# An antibody against a GST N-terminal domain protein, swap by swap

The surface this antibody covered included a helix bearing acidic side chains, neighbouring strands with both hydrophobic and charged residues, and the start of the N-terminal tail. It belonged to a GST N-terminal domain-containing protein from Alphaproteobacteria. Every structure and binding effect here was predicted by computer, and none was measured.

Target sequence: MTETPFAPVLFLKAGCPFCMKVRLFLLEAGQLDGVVLREFAPGTEEETEIRGLLGPVVETVTFPAAELTPGSFTTESDAIVAHFAARAGVEPAALPTYQSYLNGVFKNLGALYRENMDLKKRLPPA

Starting antibody variable domains: VH: QVQLVQSGAEVKKPGASVKVSCKAFGYIFIKYIIHWVRQAPGQGLEWVGWIFPNSGDTNYAQKFQGRVTMTRDTSISTAYMELSRLRSDDTAVYYCARYDYRYGNFDIWGQGTMVTVSS VL: DIQMTQSPSSVSASVGDRVTIACRASESIDKELNWYQQRPGKAPQLLIYAASSLASGVPSRFSGSGSGTDFTLTINSLQPEDFATYYCQQSKSSRRTFGGGTKLEIK

Predicted starting complex, target first:
């Protein structure tokens, strides 16, 4: 068998806002069909497998993660978006659905998460 | 060239153990999960389990839990499968196969190792 | 574990025939289904991945279709080298299980 041509691989955690950020960008930029998605649910054997794969090739395993070119891995969502934006000739700031997500649901989730963590720090010891 | 080369055929008595080796060539051994799959004479393929060579992490089919142990030696790019307390119905060809995470399939298979369990 | 059910378990056919083999998953596996061909005395070889993508070097007379739980392998215009056993296999789960196989025999 001859080798199959390389396609970028995305490793996505279900329920992760940063993973949705990348997925939504790719969809709106017309790039989603050109990538392989490896999505897992938290707490599953699939999570363990994917973390085992990434552990030796990234400094810290976080999601989203991507193999953008053969052997080249990254774990930063903005870097992943920038890579595909450059390939597609697309400006992320010009994508209305992507920007609506970033400035709406994504931003609000981030603010709520930070507020929750701050409130937890102020809770009395049990 | 990318290939997996397995150890030779084994004949064992019931109750014994067998250890099959699978040596990898032509690729970076620690980057790919190795699966073990067996096939009894005239029967279908049966998944036994996998090992991730880098970490040594394993996952075994429930049927083999407690009887199978998968290990590896990264210095010689070799995976191992040991099956204990052998029974006559463990008679099978045992294959190792590389899992290609990029495409989600078994792209490279070893040639198979016949293990015969008879009294 | 996800159970994979193949049908038929065997089929008898002549060179030039069209053969269809079915595979069903016990739960949705999206398109994460592979087909393997195994000739007598040989290790399995990848034929189709992602339900419908031909592996490199596989003749166009082979095709795969399906999504979710129901999948089909079709061989158009059988050749002598196609008489083998065919297995489906799911990769949705880390416990990558196989169908029972379909033996394709010369009539």
């Amino acid at each position: 068998m001859t080798e199959t041509p390389f396609a970028p691989v995305l490793f996505l955690k279900a329920g992760c806002p940063f993973c949705m950020k990348v997925r939504l960008f790719l969809l709106e930029a017309g790039q989603l069909d050109g990538v392989v998605l490896r999505e897992f649910a938290p707490g599953t054997e699939e999570e363990t497998e994917i973390r085992g794969l990434l552990g030796p090739v990234v400094e810290t395993v976080t999601f989203p993660a991507a193999e953008l070119t053969p052997g080249s891995f990254t774990t930063e969502s903005d870097a992943i978006v920038a890579h595909f934006a450059a390939r597609a000739g697309v400006e992320p700031a010009a994508l209305p659905t992507y920007q609506s997500y970033l400035n709406g649901v994504f931003k609000n989730l981030g603010a709520l998460y930070r507020e929750n963590m701050d409130l937890k720090k102020r809770l009395p010891p049990a | 060239q990318v290939q997996l080369v397995q150890s030779g055929a084994e004949v064992k008595k019931p109750g014994a153990s067998v250890k099959v080796s699978c040596k990898a060539f032509g690729y970076i051994f620690i980057k790919y999960i190795i699966h073990w799959v067996r096939q009894a004479p005239g029967q279908g393929l049966e998944w036994v389990g996998w090992i991730f060579p880098n970490s040594g992490d394993t996952n075994y089919a429930q049927k083999f839990q407690g009887r199978v142990t998968m290990t590896r030696d990264t210095s010689i790019s070799t995976a191992y499968m040991e099956l204990s307390r052998l029974r006559s119905d463990d008679t099978a060809v045992y294959y190792c196969a590389r899992y290609d995470y990029r495409y989600g399939n078994f792209d490279i298979w070893g040639q198979g190792t016949m293990v015969t369990v008879s009294s | 574990d996800i159970q994979m059910t193949q049908s038929p378990s065997s089929v008898s056919a002549s060179v030039g025939d069209r053969v269809t083999i079915a595979c069903r998953a016990s739960e949705s596996i999206d398109k994460e289904l592979n087909w393997y061909q195994q000739r007598p005395g040989k290790a399995p070889q990848l034929l189709i991945y992602a339900a419908s993508s031909l592996a490199s070097g596989v003749p166009s007379r082979f095709s795969g279709s399906g999504s979710g739980t129901d999948f089909t392998l079709t061989i158009n215009s059988l050749q002598p080298e196609d008489f083998a056993t065919y297995y489906c296999q799911q990769s949705k789960s880390s416990r990558r299980t196989f169908g029972g196989g379909t033996k394709l025999e010369i009539k």

Antibody residues carry H: for the heavy chain or L: for the light chain, and target residues have no prefix. Numbering runs sequentially along each chain. Each design was compared with its parent, the best design up to that point.

## The edges of the site and the heavy chain's third loop

The first design was H:N54Y + L:Y49R. H:Asn54 rested against the target's Pro56, while the framework residue L:Tyr49 grazed Thr4. Predicted binding was essentially unchanged, and neither swap was kept. Both new side chains met the same partners as the old ones, and an added contact between H:Tyr101 and Phe73 brought no evident benefit.

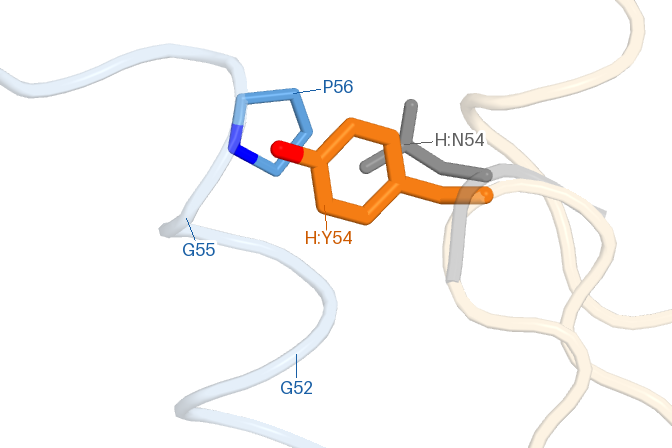
H:N54Y beside Gly52, Gly55 and Pro56, with the old side chain in gray, the new one in orange and target residues in blue. Each close-up shows one of several predicted models, with close polar atoms joined by dashes; the text goes by what most predictions agree on, which may be fewer bonds.

H:Y101R + H:Y103T changed two tyrosines in the heavy chain's third binding loop, CDR-H3. H:Tyr101 lay against Phe11 and Leu53 and hydrogen-bonded to Glu67 and, through its backbone, Arg38. H:Tyr103 touched Thr4 and bonded to the Pro5 backbone. Predicted affinity decreased sharply, leaving no reliable binding arrangement. Arginine may have suited the partly hydrophobic site poorly, though this pair could not separate the swaps.

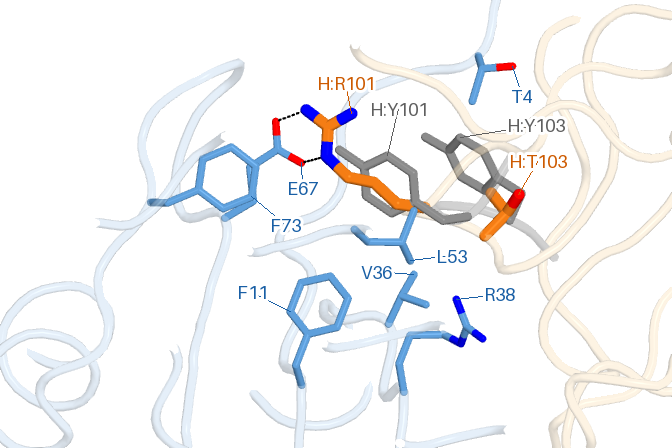
H:Y101R + H:Y103T among Thr4, Phe11, Arg38, Leu53 and Glu67.

H:R102H + L:R95K replaced two arginines. H:Arg102 touched Phe6 and Val9, formed a salt bridge with Glu67 and bonded through its backbone to Arg38, while L:Arg95 paired with Glu45. The design was predicted to bind far worse, and its contacts were uncertain. Histidine, being shorter and mostly neutral, probably could not sustain the Glu67 salt bridge.

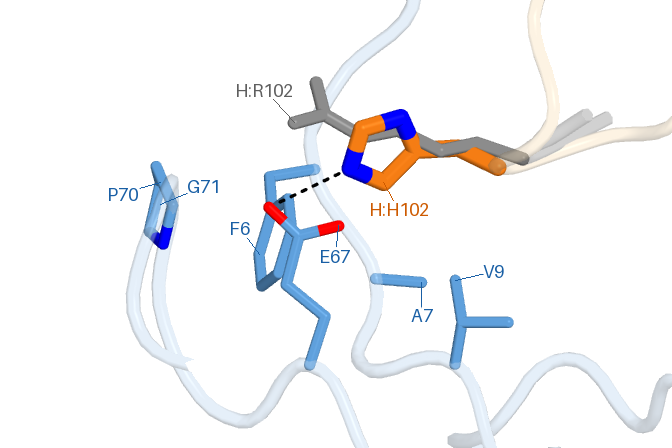
H:R102H near Phe6, Val9 and Glu67.

In H:F52W + H:R102G, the same heavy-chain arginine changed along with H:Phe52, which covered Gly52 and Leu53 from CDR-H2. Predicted binding was greatly reduced, and the antibody could not be placed with confidence. Glycine offered no side chain for Phe6 or Glu67, and tryptophan may also have crowded the helix.

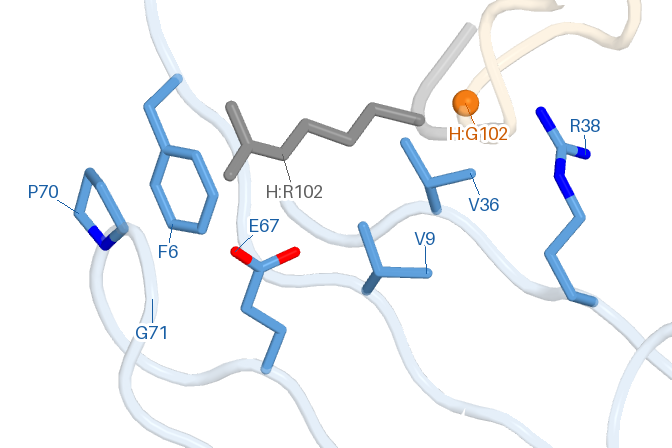
H:R102G, laid onto the parent's pose, near Phe6, Val9, Arg38 and Glu67.

## Along the acidic helix and out to the tail

Next came H:K31S + L:S94K. H:Lys31 only brushed Leu53, whereas L:Ser94 in CDR-L3 hydrogen-bonded to Glu46 and Glu49. A large decrease in predicted affinity followed, with no dependable structure. Lysine might seem a natural partner for glutamates, but it may have been too long for the space serine occupied.

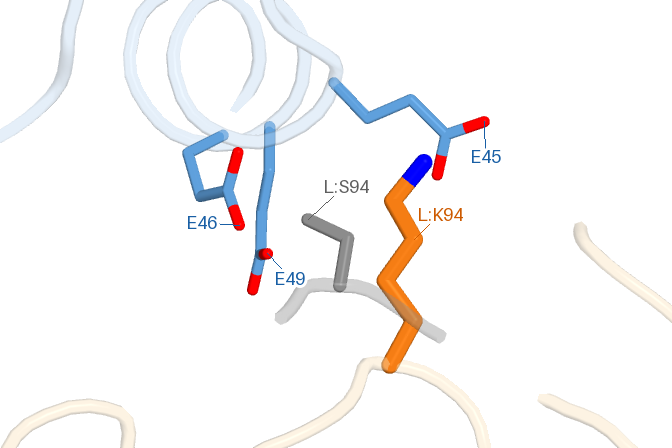
L:S94K facing Glu45, Glu46 and Glu49.

H:N54Y + H:Y103T recombined two earlier swaps, replacing the asparagine on Pro56 and the tyrosine on Thr4 and Pro5. Predicted binding was improved, and this design became the parent. H:Tyr54 spanned Gly55 and Pro56, and H:Phe52 also reached Pro56. H:Thr103 lost the Pro5 bond and merely skimmed Thr4 and Arg38. Aromatic rings stack well on proline, which may have helped, although neither swap was tested alone. Tolerance of threonine here also pointed to H:Y101R as the likelier cause of the earlier loss.

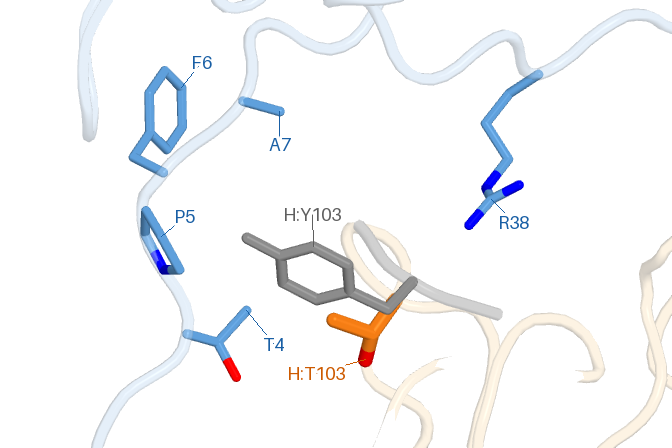
H:Y103T beside Thr4, Pro5, Phe6 and Arg38.

H:I33R + H:F52W altered two residues facing the helix. H:Ile33 in CDR-H1 leaned on Glu49, and H:Phe52 covered Gly52, Leu53 and Pro56. This pair was predicted to bind much worse, and no trustworthy placement emerged. Both replacements were larger, so crowding plausibly outweighed any attraction between arginine and Glu49.

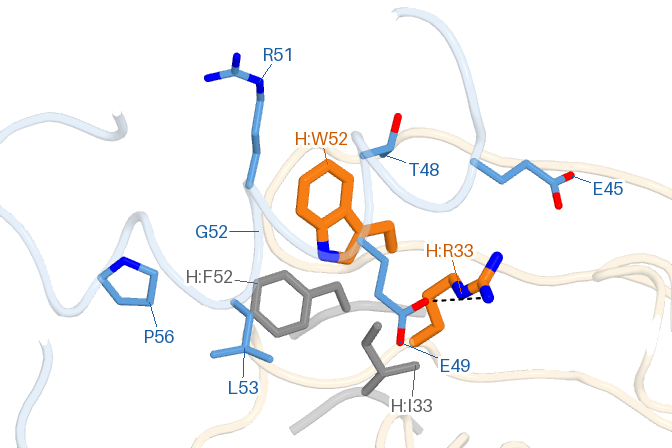
H:I33R + H:F52W against Thr48, Glu49, Gly52, Leu53 and Pro56.

H:Y54R + H:R102L exchanged the ring over Gly55 and Pro56 and the arginine paired with Glu67. Predicted affinity decreased steeply, and the new contacts could not be established. Leucine could offer hydrophobic contact but no salt bridge. The repeated losses without H:Arg102 suggested that its reach and charge mattered, though another swap always accompanied its removal.

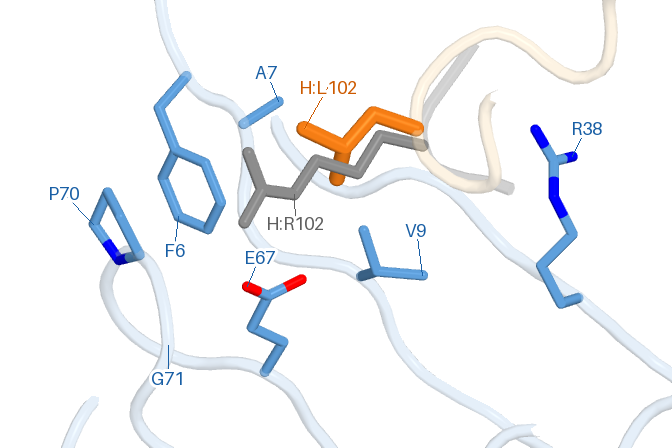
H:R102L, superimposed on the parent's pose, with Phe6, Val9, Arg38 and Glu67.

With H:F52R + H:D57S, the phenylalanine on the helix changed together with H:Asp57, which lightly touched Thr48. Predicted binding was strongly reduced, with no convincing docked structure. One possible cause was the cost of burying a charge against Gly52 and Leu53, which could not neutralize it.

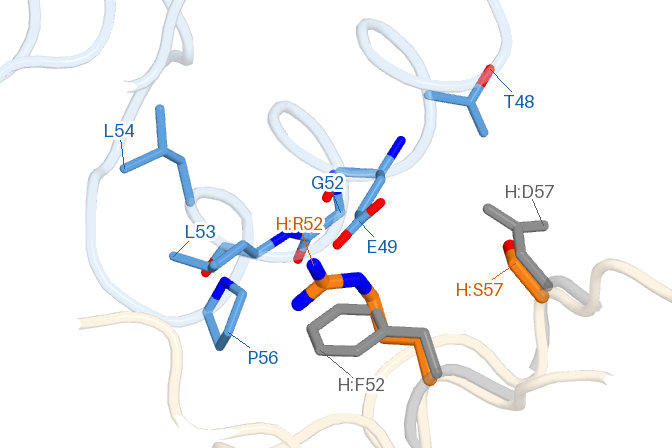
H:F52R + H:D57S, laid onto the parent's pose, near Thr48, Gly52, Leu53 and Pro56.

L:L54W + L:S94Y involved only the light chain. L:Leu54 in CDR-L2 had no consistent partner, while L:Ser94 touched Glu45 and bonded to Glu46 and Glu49. The result was predicted to bind far worse, and its position on the target was unresolved. As with lysine, excess bulk at L:94 was a reasonable suspect.

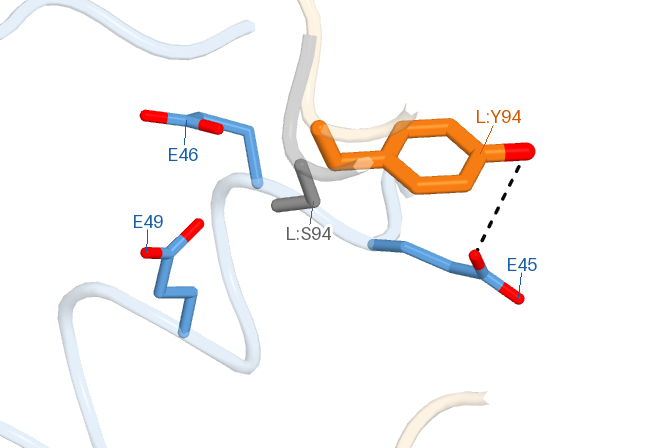
L:S94Y beside Glu45, Glu46 and Glu49.

H:I33N + H:F52I returned to the isoleucine on Glu49 and the ring over Gly52, Leu53 and Pro56. Predicted affinity increased, and both swaps were carried forward. H:Asn33 made only glancing contact with Glu49 and Leu53, and H:Ile52 settled on Thr48 and Gly52. Nearby, H:Ile30 reached Pro56, H:Trp50 met Thr48 and H:Tyr54 bonded to the Gly55 backbone, although L:Ser94 lost its Glu49 bond. Less bulk may have let the neighbouring residues fit the helix more closely.

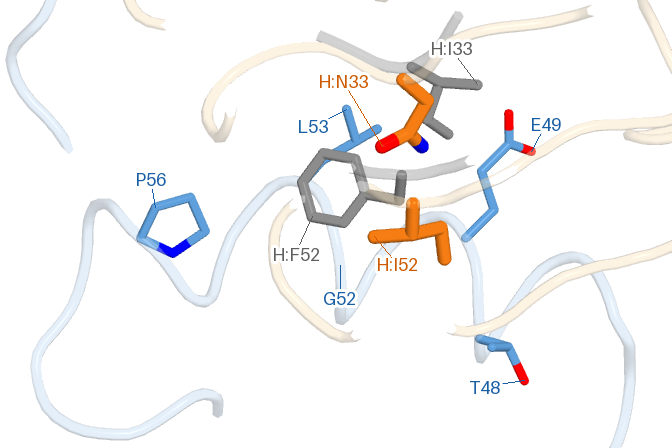
H:I33N + H:F52I against Thr48, Glu49, Gly52, Leu53 and Pro56.

## The helix face and the adjoining strands

H:N59D + H:Y101L replaced an asparagine hydrogen-bonded to Glu45 and the tyrosine contacting Val9, Phe11, Leu53 and Glu67. Predicted binding was greatly reduced. H:Asp59 put a negative charge beside Glu45, which lost its salt bridge to L:Arg95. H:Leu101 kept the backbone bond to Arg38 but lay against Glu49, Ile50 and Leu53, giving up Val9, Phe11 and Glu67. Both charge repulsion and the missing tyrosine probably contributed.

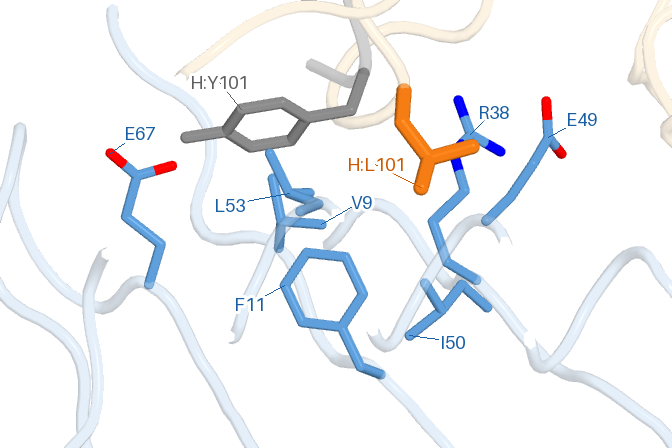
H:Y101L among Val9, Phe11, Arg38, Ile50, Leu53 and Glu67.

H:K31A + L:S94N changed a lysine that by now touched Val57 and the serine bonded to Glu46. This design was predicted to bind worse. H:Ala31 only grazed Leu53. L:Asn94 hydrogen-bonded with Glu46, Glu49 and the Glu45 backbone, but the neighbouring L:Arg95 salt bridge disappeared. The new bonds apparently did not repay the lost contacts.

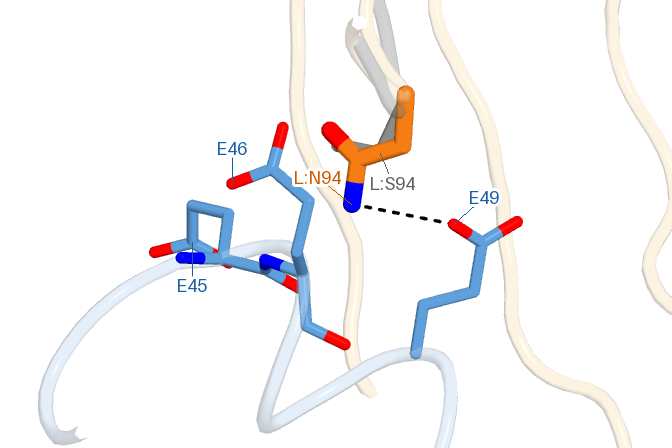
L:S94N facing Glu45, Glu46 and Glu49.

H:N33G + H:Y99V shortened two lightly engaged residues: H:Asn33 near Glu49 and Leu53, and H:Tyr99 near Arg38 and Glu49. Predicted binding was about unchanged, so the parent stayed. The replacements also made little contact. H:His35 and H:Trp50 picked up Glu49, while H:Ile52 left Thr48 and H:Tyr54 lost its Gly55 bond. Such gains and losses may have cancelled.

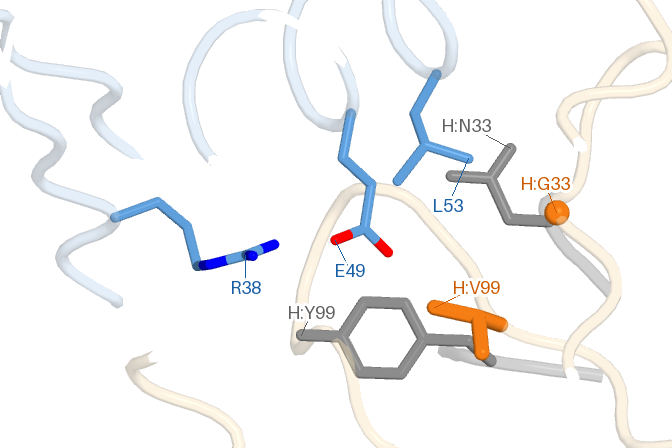
H:N33G + H:Y99V near Arg38, Glu49 and Leu53.

H:D57L + H:N105A replaced an aspartate now resting on Thr48 and a CDR-H3 asparagine with no lasting target contact. Predicted affinity increased, and both swaps were kept. H:Leu57 only brushed Thr48, and H:Ala105 found no regular partner, so their own contacts did not explain the gain. The effect may have been indirect: H:Trp50 met Glu49, H:Tyr99 met Leu53 and L:Gly57 formed a backbone bond with Thr2, although L:Ser94 lost its side-chain bond to Glu46.

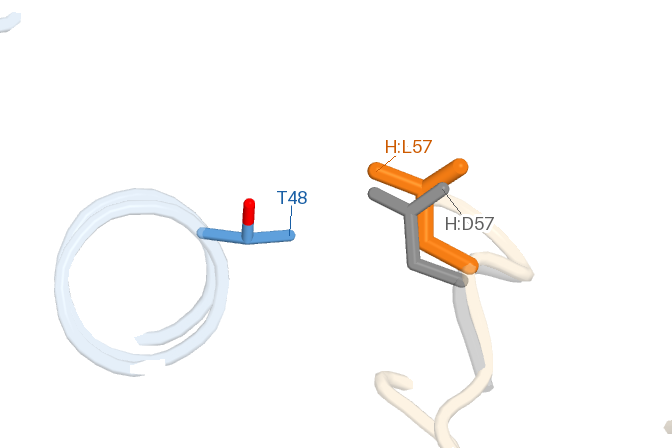
H:D57L beside Thr48.

## The whole interface

That design was the best overall and was predicted to bind far better than the start. It carried H:I33N + H:F52I + H:N54Y + H:D57L + H:Y103T + H:N105A.

Final sequence: VH: QVQLVQSGAEVKKPGASVKVSCKAFGYIFIKYNIHWVRQAPGQGLEWVGWIIPYSGLTNYAQKFQGRVTMTRDTSISTAYMELSRLRSDDTAVYYCARYDYRTGAFDIWGQGTMVTVSS VL: DIQMTQSPSSVSASVGDRVTIACRASESIDKELNWYQQRPGKAPQLLIYAASSLASGVPSRFSGSGSGTDFTLTINSLQPEDFATYYCQQSKSSRRTFGGGTKLEIK

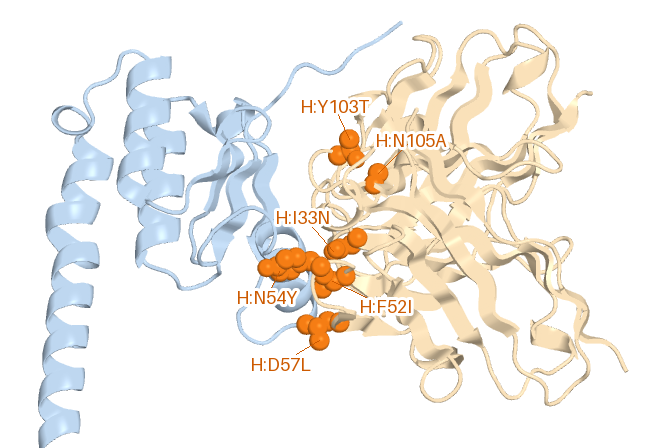
The final complex, with the target in pale blue, the antibody in pale orange and side chains that differ from the start as orange spheres.

Because the swaps came in pairs, preferences at single positions remained inferences. On the strands, the predictions favored tyrosine at H:101 and arginine at H:102, each combining hydrophobic contact with a polar link to Glu67. At the acidic end of the helix, they favored a neutral hydrogen-bond donor at H:59 and a small serine at L:94, with L:Arg95 and L:Arg96 pairing with Glu45 and Glu49.

Farther along the helix, they favored a small residue at H:33, a compact hydrophobic one at H:52 and a tyrosine at H:54 over Gly55 and Pro56. The changes to avoid were replacing H:Tyr101 or H:Arg102, placing an acid beside Glu45, enlarging L:Ser94, and putting arginine at H:33 or arginine or tryptophan at H:52.